The target is a family 32 glycosyltransferase from Bacteroidales: MAIPKIIHQVWEGRTEPCMPTRLQILARTWREQNPDWEYHLWNGEEMDELVEKHFPEYLSMYRSFPYNVQRWDTIRYMILYVYGGVYTDLDTECFKPIEPLLEDVMIGFGEEPPEHNFNSSMSTLIGNAFMVSEPRCGGWIDILKEITDAMLRDYPAQKVMHTTGPLMISRIFNTLKKRYKVTLFPYSKVTPVTKDDMGSYIYQGETASFHEKIKEAYCSHYFFGSWGTNFSFYN

The starting binder is a 78-residue helical miniprotein: MLMLIEAIKFFSAEEKEQLIPIMFASVERKYERVKEVAENIDEDGDDGEEYEESKDELQDAIALLFILKSRLRAKEEQ

Modelled complex:
Amino acid sequence: MAIPKIIHQVWEGRTEPCMPTRLQILARTWREQNPDWEYHLWNGEEMDELVEKHFPEYLSMYRSFPYNVQRWDTIRYMILYVYGGVYTDLDTECFKPIEPLLEDVMIGFGEEPPEHNFNSSMSTLIGNAFMVSEPRCGGWIDILKEITDAMLRDYPAQKVMHTTGPLMISRIFNTLKKRYKVTLFPYSKVTPVTKDDMGSYIYQGETASFHEKIKEAYCSHYFFGSWGTNFSFYN
Amino acid sequence: MLMLIEAIKFFSAEEKEQLIPIMFASVERKYERVKEVAENIDEDGDDGEEYEESKDELQDAIALLFILKSRLRAKEEQ
């Protein structure tokens, strides 16, 4: 079975109805570089309907998440289970057609740069800003079960990352690899720019350094996310 | 909102290159503005709305700069 040619992005649109210009600009790059692909920007009503129709057993958890980003993390796994295709965060730039990246892939995740992995007990941090799959891959159900279990635990810090985000995925990644055909895209191809690089580019204006970082990349994540990130890469 | 991005499609590589220092100067000015607003919060009793707006403007300018840089790089590889 092949990965469907559809790009999924999410903007709930309830607390902030207007998508910021920076995200609109970046999101457009995906359609421009993949003009023959379907594109779906999911709103809050569509997200609710998906959970109600396809995941009624998770509806209570979905509605009760204390942080909006937990809902936005969870829905992307559900979207990929139902429809397959490619999920990307809105703060990502697409540099070129992504179809070649998807050859012989059943379910795929992006490696984050080693600079982002501060946990010595993990070999690498598995990102959730770029994910792909065939429809109905059981790995997404395993992820939803792990979210349920994680919500029962007490995490004193980084609750979102540990419950619904990259730390949660990283925690079960070896189990996923044993059970499914899992592809891990190198960070040089899908997450070439680090948070520290963002600060360097702003201060130093280094075009050559940016060019070198993205030379093998299909896309890049710029970490403009609304959760906890404001001005950190300038300080 | 996206008029500059649409207009850039019609720019030559040389015209795009000339925009880089202009856009970088814009990013620098917005960064200095964020610093100035942050330093004045305690003095003026600012409610932080100006601070959040200044950060949004900076991030918008950064996104434009990165797109311009990446599109120029793609041309060089061809």

The site includes a helical stretch of the target from Thr21 to Gln33, an aromatic-rich region from Met198 to Tyr234, and nearby Glu93 and Phe95. The starting binder, our initial working design, cannot be placed on it reliably. All structures and effects here come from computation, not experiment.

## Position 62

Is valine in place of Ile62 predicted to strengthen or weaken binding? Neither; predicted binding stays about the same. Val62, on the binder's third helix, rests against the target's Ile202 and Trp227, but the starting pose is too uncertain for comparison. Ile62 stays.

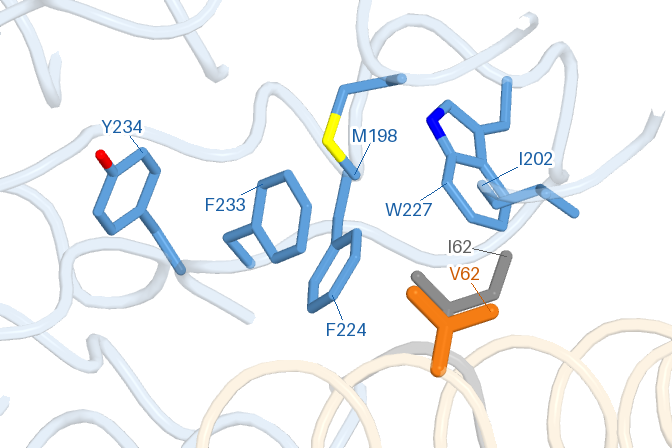
Valine in place of Ile62 near the target's Ile202 and Trp227, with the old side chain gray, the new one orange and target residues blue. Only one of the repeated predictions is pictured each time, with dashes for its possible hydrogen bonds; the text follows the consensus of the predictions, so the two can differ.

## Position 59

Would arginine in place of Gln59 bind better or worse than the working design? About the same, by prediction. Neither version of this third-helix position yields a dependable pose, so there are no contacts to interpret. Gln59 stays.

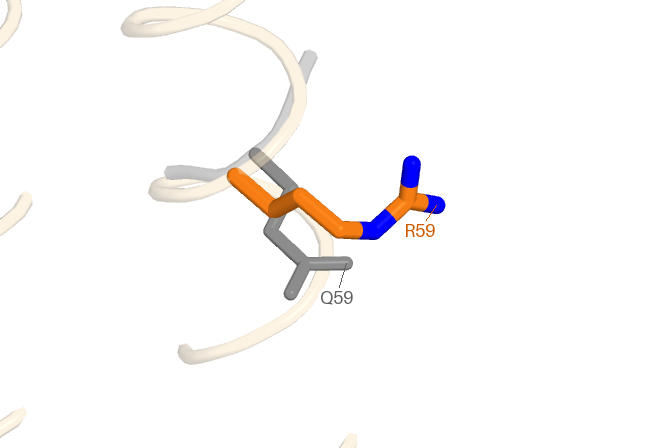
Arginine in place of Gln59, with the old binder overlaid on the new pose and no target residue in range.

## Position 5

What is tyrosine in place of Ile5 likely to do to binding? Likely enhance it. The binder now has a defined pose, with Tyr5 on its first helix lying against the target's Ile25, Arg28, Thr29 and Glu32 and hydrogen bonding to Glu32. A ring with a polar tip seems suited to this partly greasy, partly charged surface. Tyr5 joins the working design.

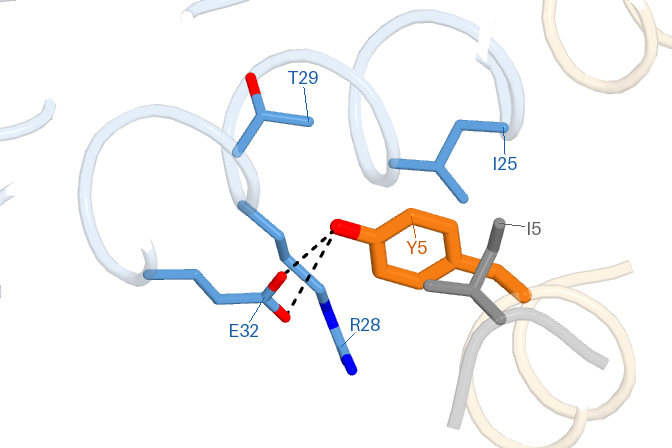
Tyrosine in place of Ile5, beside the target's Ile25, Arg28, Thr29 and Glu32.

## Positions 24 and 69

What is the expected affinity change with glutamine in place of Phe24 and serine in place of Lys69? None to speak of. On the second helix, Phe24 covers the target's Tyr203, Gln204 and Gly205, whereas glutamine hydrogen bonds to the Tyr201 backbone. On the third, serine gives up lysine's contacts with the target's Glu206 backbone and Thr207, keeps Phe210 and His211, and bonds to Tyr201. Gains may offset losses, and neither mutation is kept.

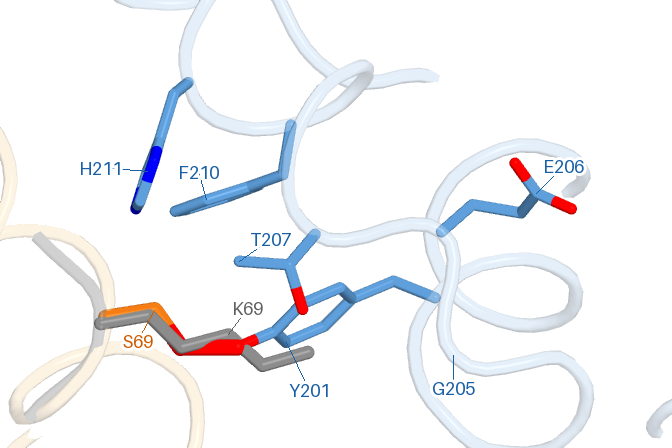
Serine in place of Lys69, near the target's Tyr201, Glu206, Thr207, Phe210 and His211.

## Position 66

What is the predicted binding outcome of leucine in place of Phe66? An improvement. This third-helix residue still meets the target's Met198, Phe210 and Tyr222, but trades Tyr201 for Ile202. A smaller, flexible hydrocarbon may fit this hydrophobic pocket more comfortably. The binder's Arg73 also leaves the like-charged target Lys96, though it loses a hydrogen bond to the Ile214 backbone. Leu66 is carried forward.

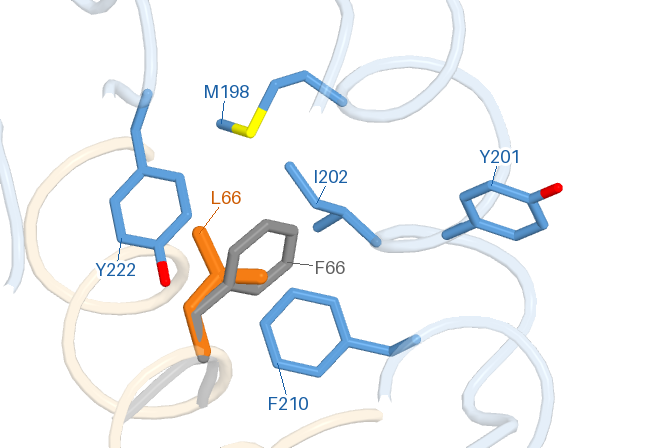
Leucine in place of Phe66, among the target's Met198, Tyr201, Ile202, Phe210 and Tyr222.

## Positions 58 and 63

Do phenylalanine in place of Leu58 and valine in place of Ala63 weaken or strengthen the modelled association? They do neither. On the third helix, Phe58 loses leucine's contact with the target's Trp227 and only grazes Tyr203, while Val63 adds Leu26 to alanine's partners, Arg22 and Phe224. The binder's first helix gains some packing as Ile62 and Ile67 lose some, perhaps an even trade. Both mutations are dropped.

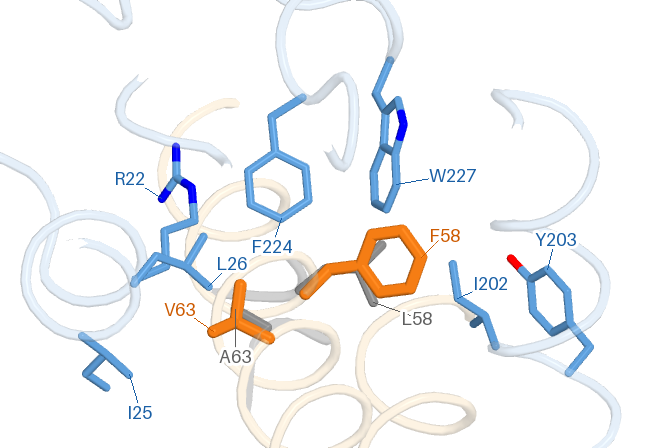
Phenylalanine in place of Leu58 and valine in place of Ala63, near the target's Arg22, Leu26, Tyr203, Phe224 and Trp227.

## Positions 5 and 20

Are isoleucine in place of Tyr5 and threonine in place of Ile20 predicted to strengthen or weaken binding? To weaken it greatly. The binder docks differently: Ile5 holds no lasting contact, and position 20, on the second helix, moves from the target's Thr207 to Ile25. Undoing the earlier tyrosine gain is a plausible cause, though Thr20 may contribute. Neither is kept.

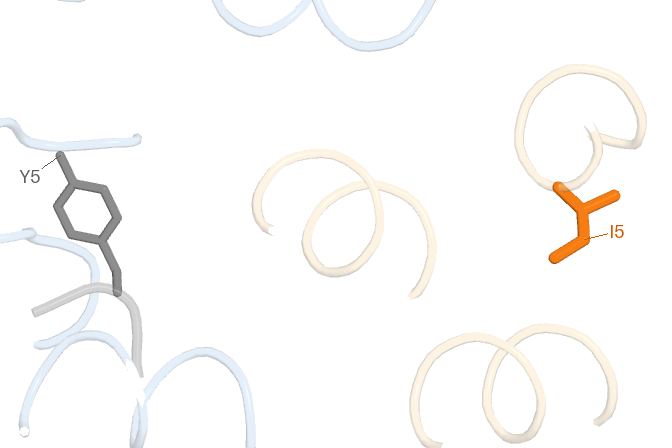
Isoleucine in place of Tyr5, with the old binder overlaid on the new pose and no target residue in range.

## Position 24

Would tryptophan in place of Phe24 bind better or worse than the working design? Far worse, by prediction. Phenylalanine lies along the target's Ile202 through Gly205; tryptophan keeps only Gly205 and reaches Thr207. The binder shifts, pulling Leu58 and Ile62 off the target's Trp227. Since glutamine is tolerated here alongside Ser69, excess bulk is the likelier problem. Phe24 stays.

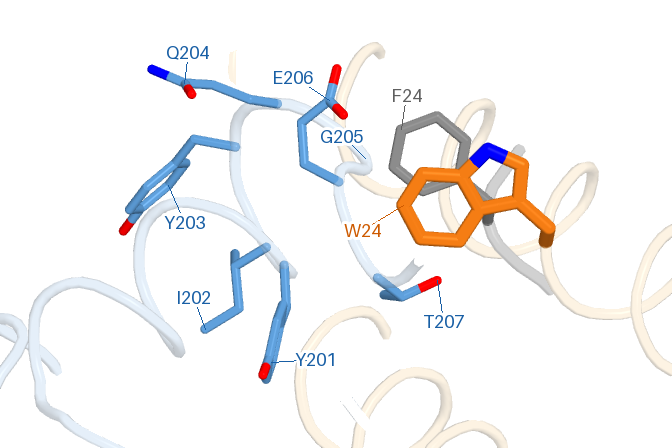
Tryptophan in place of Phe24, beside the target's Tyr201 through Thr207.

## Position 64

What is isoleucine in place of Leu64 likely to do to binding? Likely diminish it sharply. Leu64 has no consistent target partner, and Ile64 merely brushes the target's Asp196 in a different pose. The contacts do not explain the loss, though branching near the backbone might disturb the third helix. Leu64 stays.

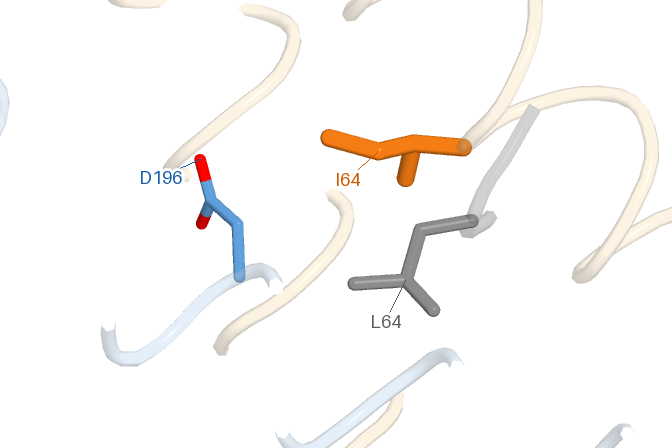
Isoleucine in place of Leu64 near the target's Asp196, with the old binder overlaid on the new pose.

## Position 67

What is the expected affinity change with lysine in place of Ile67? A large decrease. Ile67, on the third helix, nestles against the target's Ile25, Leu26 and Glu93; with lysine, no reliable pose remains. Burying a charge against the hydrophobic residues probably costs more than Glu93 could repay. Ile67 stays.

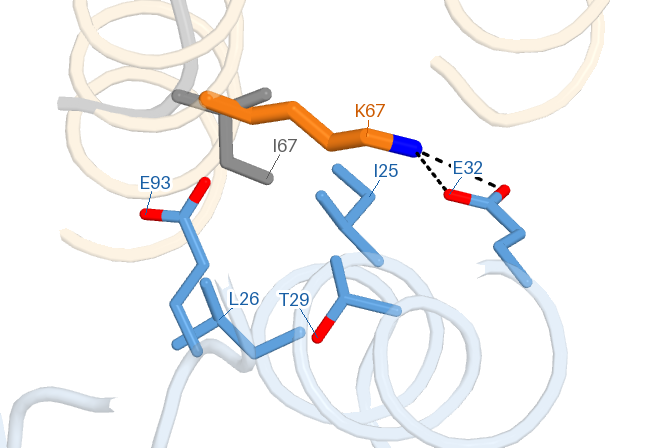
Lysine in place of Ile67, near the target's Ile25, Leu26 and Glu93.

## Position 6

What is the predicted binding outcome of tyrosine in place of Glu6? No meaningful shift. Glu6, on the first helix, forms a salt bridge with the target's Arg28 but sits near the like-charged Glu32. Tyrosine removes both the attraction and the repulsion and leans on Arg28 instead, apparently breaking even. Glu6 stays.

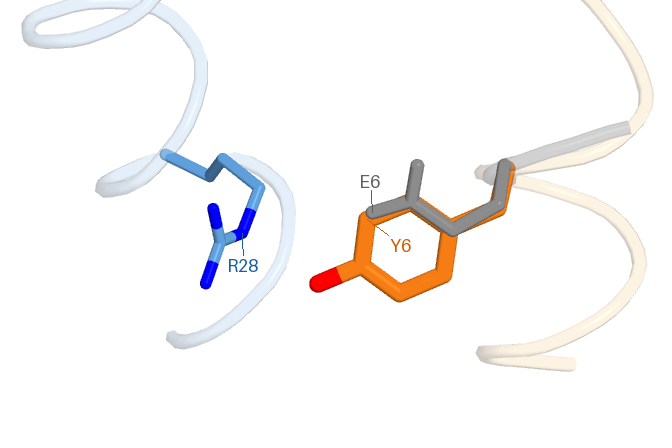
Tyrosine in place of Glu6, beside the target's Arg28.

## Position 69

Does glutamate in place of Lys69 weaken or strengthen the modelled association? It weakens it severely. Lysine hydrogen bonds to the backbone of the target's Tyr201 and Glu206 and touches Thr207, Phe210 and His211; glutamate loses all of this in a different pose. Serine is tolerated alongside Gln24, so positive charge seems optional, but a carboxylate cannot donate hydrogen bonds and may be repelled by backbone oxygens. Lys69 stays.

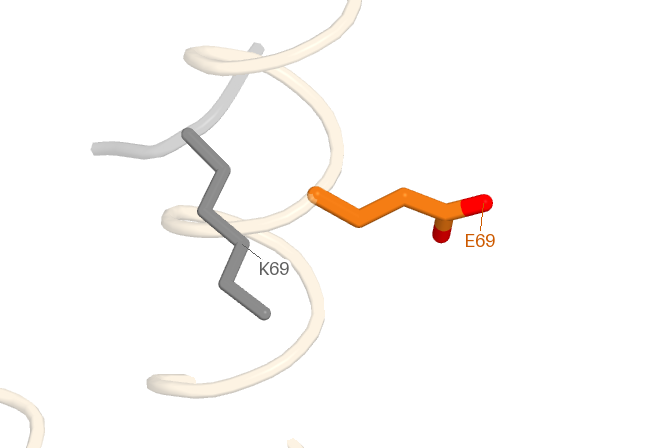
Glutamate in place of Lys69, with the old binder overlaid on the new pose and no target residue in range.

## Position 31

Is phenylalanine in place of Tyr31 predicted to strengthen or weaken binding? To weaken it greatly. Tyr31, on the second helix, sits against the target's Tyr203, Phe231 and Tyr234 and hydrogen bonds to the Tyr234 backbone. Without the hydroxyl, the pose changes and the ring finds no stable partner. A wholly nonpolar side chain may be unsuitable here. Tyr31 stays.

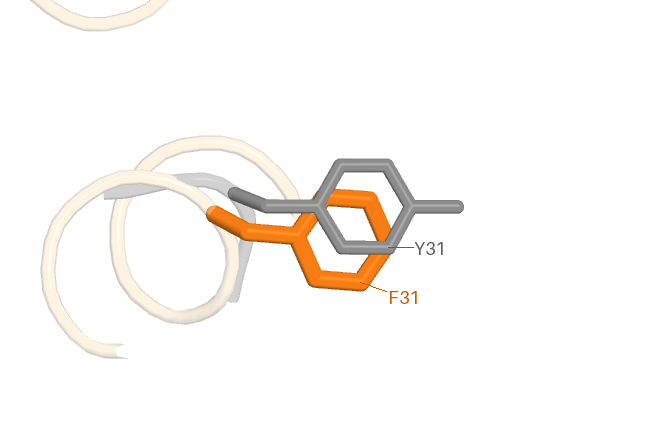
Phenylalanine in place of Tyr31, with the old binder overlaid on the new pose and no target residue in range.

## Position 63

Would isoleucine in place of Ala63 bind better or worse than the working design? Worse, by prediction. Isoleucine keeps the target's Phe224, loses Arg22 and reaches Leu26, Tyr222 and Trp227. However, the binder shifts, and its Phe24 leaves the target's Tyr203 and Gln204. Valine is tolerated alongside Phe58, so isoleucine may just exceed the available room. Ala63 stays.

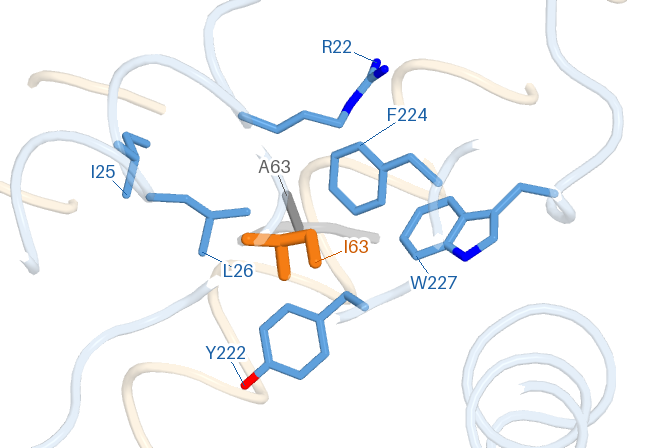
Isoleucine in place of Ala63, among the target's Arg22, Leu26, Tyr222, Phe224 and Trp227.

## Positions 31 and 72

What are asparagine in place of Tyr31 and asparagine in place of Leu72 likely to do to binding? Likely enhance it. Asn31 loses tyrosine's hydrogen bond and only skims the target's Tyr203, Phe233 and Tyr234. On the third helix, Asn72 gives up leucine's faint contact with the target's Thr207 and His211, while the binder's Arg73 settles against Ile214. The contacts do not clearly explain the gain, and neither mutation can be credited alone, but the tyrosine's bond is evidently dispensable here. Both are kept.

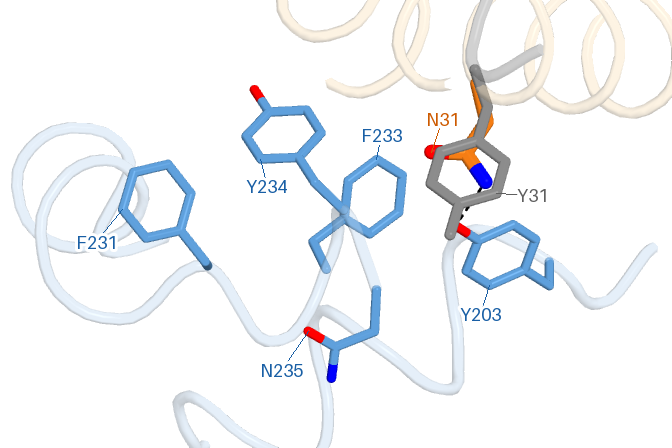
Asparagine in place of Tyr31, near the target's Tyr203, Phe231, Phe233 and Tyr234.

## What the target wants

The best design carries Tyr5, Asn31, Leu66 and Asn72, has a confidently modelled interface, and is predicted to bind far better than the start: MLMLYEAIKFFSAEEKEQLIPIMFASVERKNERVKEVAENIDEDGDDGEEYEESKDELQDAIALLLILKSRNRAKEEQ

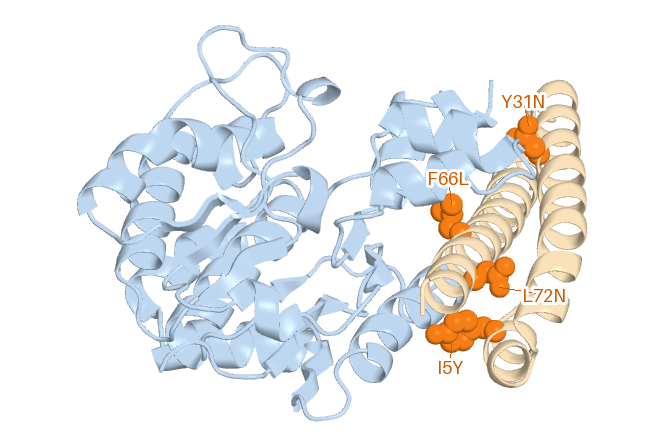
The final complex, with the target pale blue, the binder pale orange and the side chains that differ from the start as orange spheres.

The predictions favor a hydrophobic core on the binder's third helix: Ile62 against the target's Ile202, Phe224 and Trp227, a small residue at 63, leucine at 66 against Met198, Phe210 and Tyr222, and Ile67 against Ile25 and Leu26. Around it, they favor tyrosine at binder position 5 for the target's Ile25, Arg28 and Glu32, nothing bulkier than phenylalanine at 24, a hydrogen bond donor at 69, and a polar group at 31, with asparagine there paired with Asn72. Salt bridges complete the modelled interface, joining the binder's Asp56 and Asp60 to the target's Arg22, and its Lys9 and Arg71 to Glu32.

The predictions argue against extra bulk such as Trp24 or Ile63, lysine at 67, glutamate at 69, and the seemingly conservative Phe31 and Ile64.